Student: The target is alpha-D-ribose 1-methylphosphonate 5-triphosphate synthase subunit PhnG.

Target sequence: MKDISEDHKPRQHWLGLMAKAPTGRVAGLLDKAVTRPAFTWLRAPEVGSTMVRARAGATGGPFNLGEVTVTRCALTLATGEVGYAYIQGRSKTDAEAVAVVDALMQTTAAPTLQTAVLDVLETEQNAKRAARAAKAAATKVDFFTMVRGED

Starting binder: DSVYYEEKNLRIDYFPKLKRLVVLTSDGGFVEITGSPEEIEREFARYHPDISLRIYKEGDRYVLEAERKPQ

Predicted structure:
Amino acid sequence: MKDISEDHKPRQHWLGLMAKAPTGRVAGLLDKAVTRPAFTWLRAPEVGSTMVRARAGATGGPFNLGEVTVTRCALTLATGEVGYAYIQGRSKTDAEAVAVVDALMQTTAAPTLQTAVLDVLETEQNAKRAARAAKAAATKVDFFTMVRGED
Amino acid sequence: DSVYYEEKNLRIDYFPKLKRLVVLTSDGGFVEITGSPEEIEREFARYHPDISLRIYKEGDRYVLEAERKPQ
């Protein structure tokens, strides 16, 4: 049996990849890769809000910037695996897709989902991170050159 | 089917029938602990020493209490 902290590291990784994915991306990749398995809800998708606070400049006190909306759910596959989602945004369909992938990663379908969903997301996120780093390096002299197509 | 605590970008669910506590954060953080309430409380403190957690039964219902500790 693996140590409980060892089990958490792989799961934290794929949940992190999906949490950063654009709206609709996880669902699209999932449906391209597999037919979704049967499942039941432990907690059906629910949209909620939390308050985000910020400071106004160096001298200002904290104030409410606005709400951060999250969607959360939990499901059990017919075979018993439990999938979770806790994502920013209001998309119940995105939350469902994340939870289905999370559950399937605990099954023999894991290699398929790794290749078709998670590796794709990781490649896209690495490319985005590299582009952001290149943009930051390019703006070291001047701080506010915002050009469409470089964002 | 669960009792929960939620704050900005963090959620804790306790699922009594599964004997399972799950911590999720919106950036993909994840902790899952299975066991009795007492075992879960002890193990949770190893992962989140900044949050005090209690799980207990009140009548027929479970209660989850969580409080972020002051600095």

All structures and outcomes here are predicted rather than measured.

With the starting binder as the reference, what does K8T/V22L do?

Tutor: It is predicted to impair binding greatly. In the reference, binder loop residue Lys8 rests against target Val52, and Val22 in strand 3 against target Tyr84. The variant has no reliable pose, so neither substitution can be singled out.

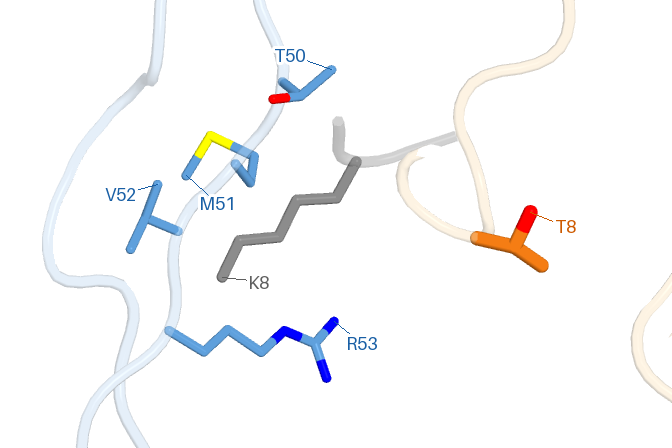
K8T overlaid on the reference pose near target Val52, with the old side chain gray, the new one orange and target residues blue. Throughout, dashed lines are the polar contacts of just the one model drawn; the text counts only contacts that most of the models share.

Student: What about L24V/F30L?

Tutor: The modelled interaction gets weaker. Binder Leu24 in strand 3 covers target Tyr84 and Tyr86, while Phe30 in strand 4 meets target His8, Arg11, Gln12, Leu15 and Tyr84. Shrinking both may loosen the packing, though the variant's placement is uncertain.

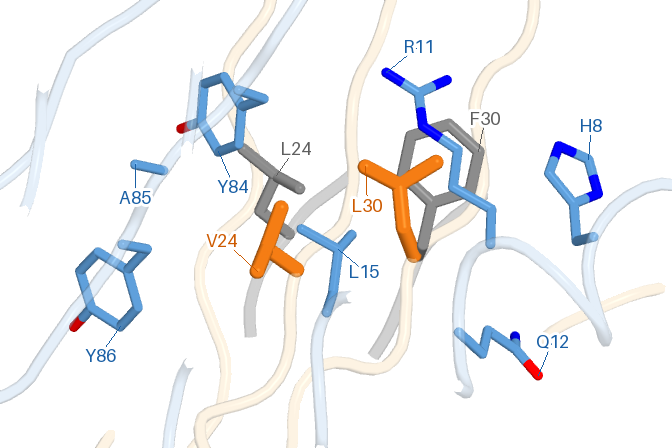
L24V/F30L with target His8, Leu15, Tyr84 and Tyr86.

Student: And E7D/F15R?

Tutor: That is a poorer predicted binder, with no dependable pose. Binder Glu7 only grazes the target, but Phe15 in strand 2 lies on target Ala74 and Tyr84, a patch that may suit a ring better than a charge.

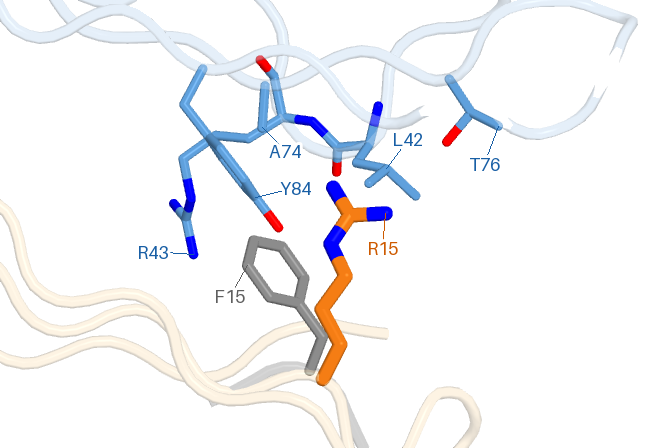
F15R overlaid on the reference pose beside target Ala74 and Tyr84.

Student: How does L10I/S26D fare?

Tutor: It is predicted to be strongly deleterious. Binder Leu10 brushes target Tyr86, and loop residue Ser26 sits against that ring. Burying a carboxylate there could be costly, but the new contacts cannot be assigned.

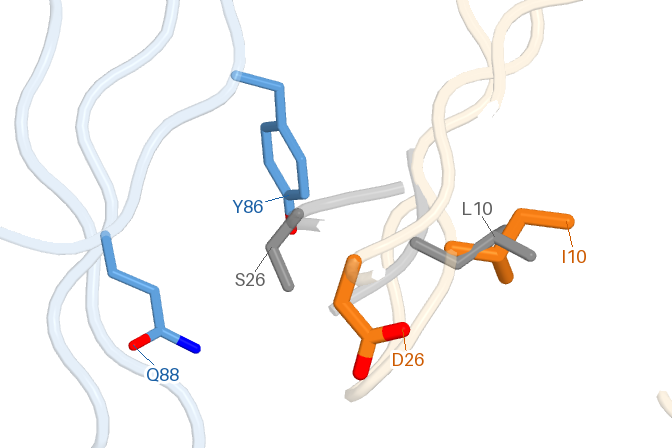
L10I/S26D overlaid on the reference pose near target Tyr86 and Gln88.

Student: What happens with S2D/L24F?

Tutor: The variant is expected to be a weaker binder. Binder Ser2 hydrogen-bonds to target Arg43 in the reference. Aspartate might disturb that, or phenylalanine might crowd target Tyr84 and Tyr86; the pose is too uncertain to tell.

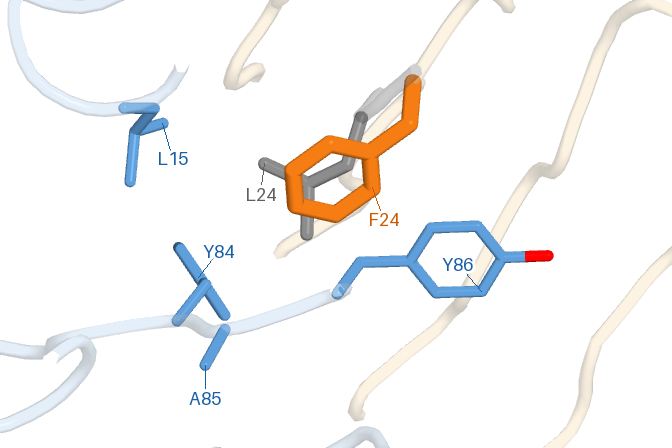
L24F with target Leu15, Tyr84 and Tyr86.

Student: And D1P/Y47E?

Tutor: This pair is predicted to impair binding. Binder Asp1 hardly reaches target Leu42, whereas Tyr47 in the helix lies against target Ile4 and His8. Losing that ring may matter, although no trustworthy pose shows it.

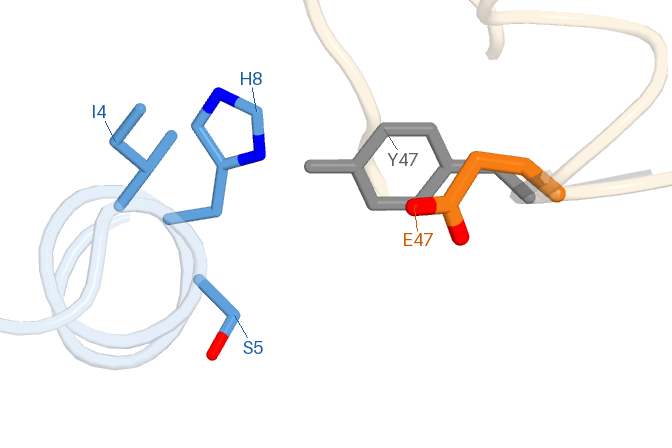
Y47E with target Ile4 and His8.

Student: What does K8D/S26L give?

Tutor: A far better predicted binder, which becomes the reference. Where serine met only target Tyr86, Leu26 also reaches target Val70 and Ile87. Binder Asp8 trades target Val52 for Arg53, while Ser2 loses its backbone hydrogen bond to target Arg43. Both added nonpolar contact and charge complementarity could contribute.

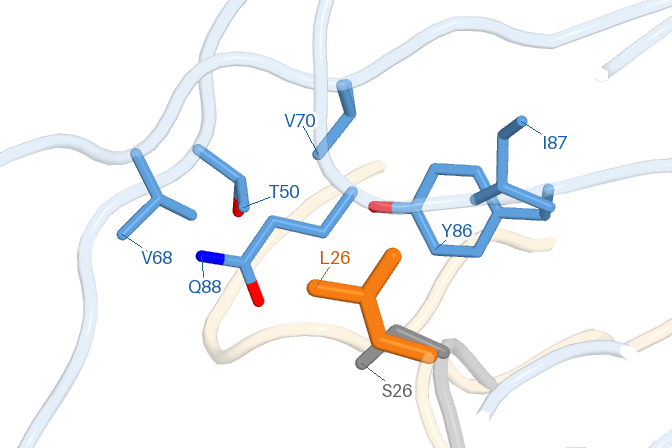
S26L with target Val70, Tyr86 and Ile87.

Student: From there, what about S2I/E6D?

Tutor: The modelled interaction weakens. Binder Ile2 loses serine's hydrogen bond to target Arg43. Binder Glu6 in strand 1 salt-bridges target Arg72 and hydrogen-bonds to target Tyr86, but the shorter Asp6 merely skims target Arg53. A new bridge from binder Asp13 to target Arg72 apparently cannot compensate.

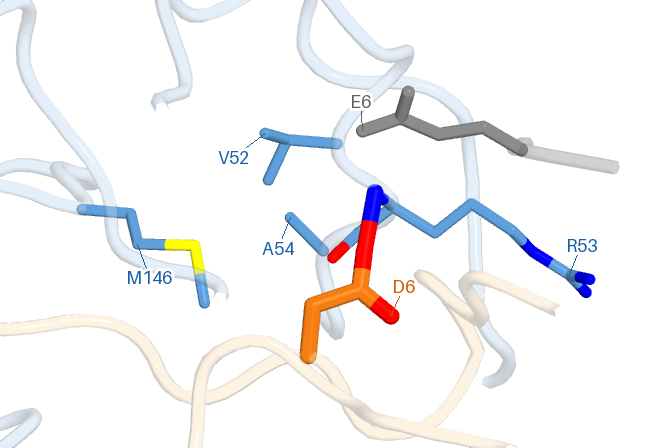
E6D near target Arg53, with the earlier binder overlaid on the new pose.

Student: And I33L/E43R?

Tutor: It is predicted to improve binding, and both substitutions carry forward. Binder Leu33 in strand 4 and Arg43 in the helix now lightly touch target Glu6, where a positive neighbor plausibly suits better than a negative one. Elsewhere, binder Asp8 gains a backbone hydrogen bond with target Met51, and Glu7 settles against target Arg53, so the benefit may be indirect.

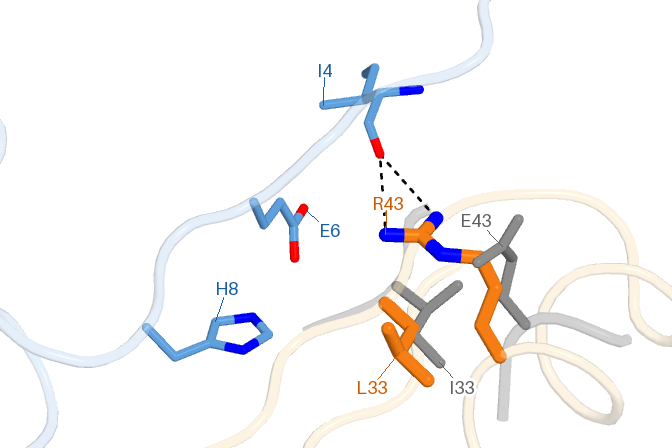
I33L/E43R with target Ile4, Glu6 and His8.

Student: How about E7D/L33F?

Tutor: That is predicted to be deleterious. Binder Glu7 salt-bridges target Arg53, whereas Asp7 makes no lasting contact, probably for lack of reach. Binder Phe33 picks up target Ile4, but the backbone bond to target Met51 disappears.

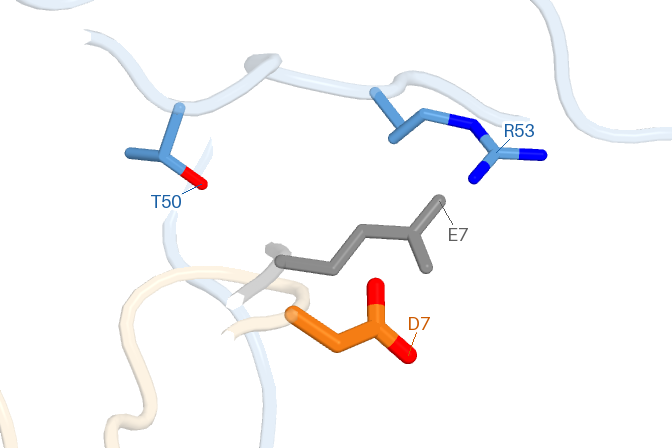
E7D with target Thr50 and Arg53.

Student: What does R11L/F30L do?

Tutor: It yields a poorer predicted binder. Binder Leu11 in strand 2 still meets target Arg72 and Tyr86, without arginine's like charge, and Leu30 keeps phenylalanine's partners. Those contacts don't explain the result, though binder Glu6 does lose its hold on target Tyr86.

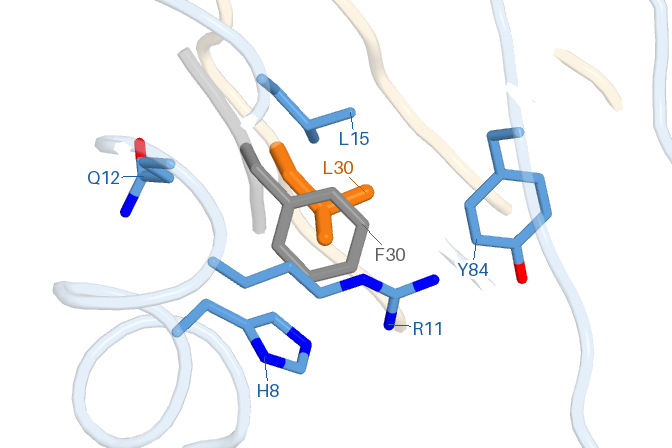
F30L with target His8, Arg11, Gln12, Leu15 and Tyr84.

Student: And D13E/L26W?

Tutor: The modelled interaction gets stronger, making this the reference. Binder Trp26 keeps leucine's partners and adds target Thr50, Val52, Val68 and Gln88, suggesting that the broad indole covers this sheet surface better. Binder Glu13 in strand 2 retains the salt bridge to target Arg43 and now also lies against it. Either substitution could supply the gain.

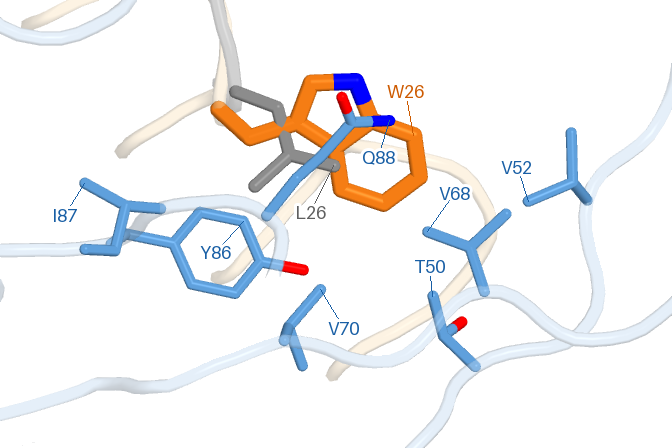
L26W with target Thr50, Val52, Val68, Val70 and Tyr86.

Student: What comes of V22N/L33E?

Tutor: It is expected to be a much weaker binder. Binder Asn22 still contacts target Tyr84, but may bury an amide without hydrogen-bond partners. Binder Glu33 grazes target Ile4 instead of Glu6, whose negative charge might repel it.

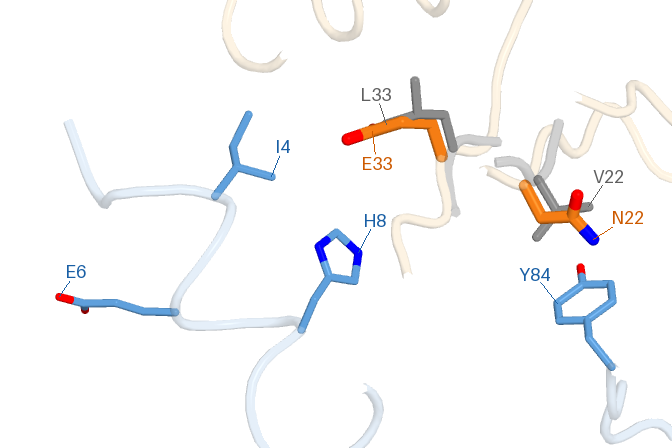
V22N/L33E with target Ile4, Glu6 and Tyr84.

Student: And W26Y/F30L?

Tutor: This trial is predicted to be about neutral, so the reference stays. Binder Tyr26 gives up target Thr50 and Val52 but holds the rest of the patch. Binder Leu30 keeps most of its packing and the backbone hydrogen bond to target Gln12. The earlier losses involving F30L may therefore reflect its companion substitutions or their context.

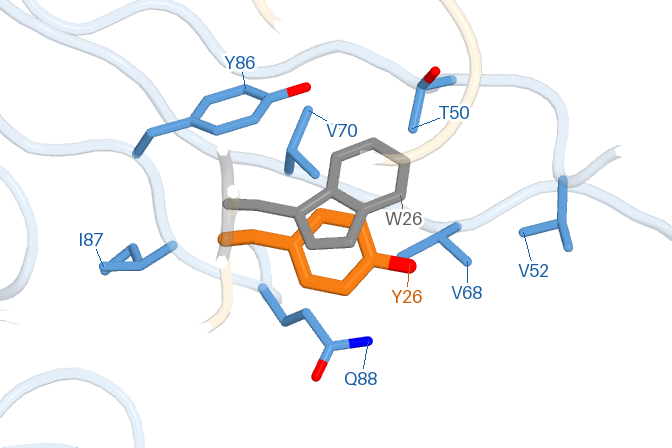
W26Y with target Val68, Val70, Tyr86 and Gln88.

Student: What about Y4E/W26S?

Tutor: The modelled interaction gets far weaker. Binder Glu4 in strand 1 replaces tyrosine's packing against target Arg43 with a salt bridge, while Ser26 retains only target Tyr86. Uncovering the nonpolar patch seems the likelier cause, though it isn't isolated.

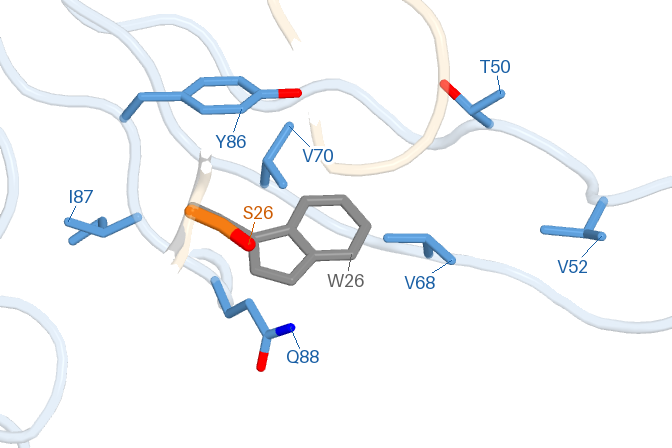
W26S with target Val68, Val70 and Tyr86.

Student: And E6R/R46T?

Tutor: It is predicted to impair binding severely. Binder Arg6 hydrogen-bonds to target Thr50 but forfeits the salt bridge to target Arg72 and contact with Tyr86. Binder helix position 46 has no stable target contact either way, which points toward the charge reversal.

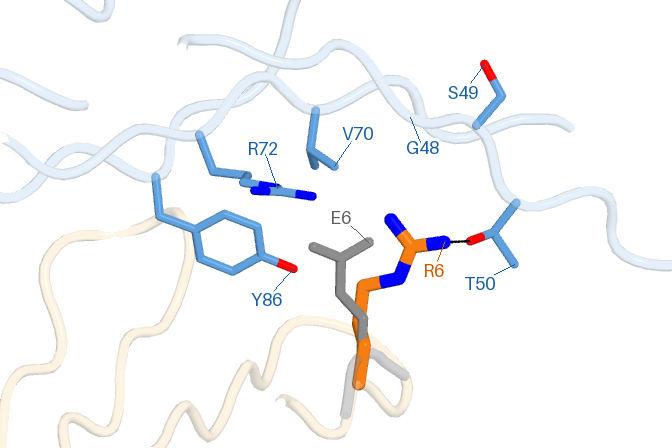
E6R with target Thr50, Arg72 and Tyr86.

Student: Which design ranks best overall?

Tutor: The one carrying K8D/D13E/S26W/I33L/E43R, a far better predicted binder than the start, with a confidently modelled interface.

Its sequence: DSVYYEEDNLRIEYFPKLKRLVVLTWDGGFVELTGSPEEIERRFARYHPDISLRIYKEGDRYVLEAERKPQ

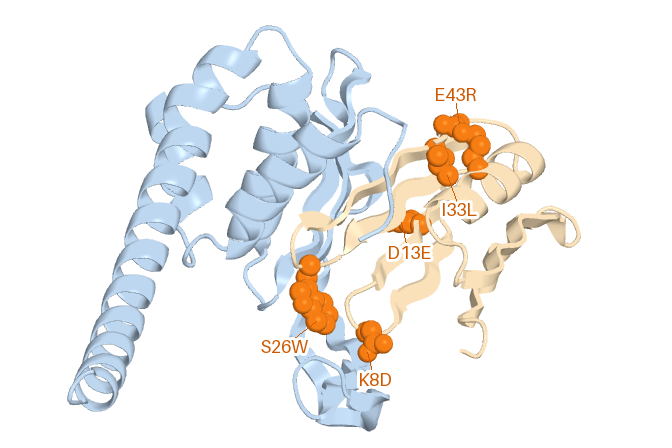
The final complex, with the target pale blue, the binder pale orange and side chains that differ from the start as orange spheres.

Student: So what does this target want from a binder?

Tutor: The predictions favor a nonpolar center over target Tyr84 and Tyr86, supplied by binder Phe15, Val22, Leu24 and Phe30, with leucine sometimes tolerated at 30. They also favor a large side chain at binder position 26, preferably tryptophan or tyrosine, spanning target Val68, Val70 and Ile87.

Around that center, they favor acids long enough to reach the target's arginines: binder Glu6 to Arg72, Glu7 to Arg53, Glu13 to Arg43 and Glu32 to Arg11. In the final model, binder Arg43 also pairs with target Glu6, and binder Asp8 makes a backbone bond to target Met51.

Since the substitutions come in pairs, the cautions are inferences: avoid shortening binder Glu6 or Glu7, reversing the charge at 6, putting polar groups at 15 or 22, or leaving 26 small or acidic.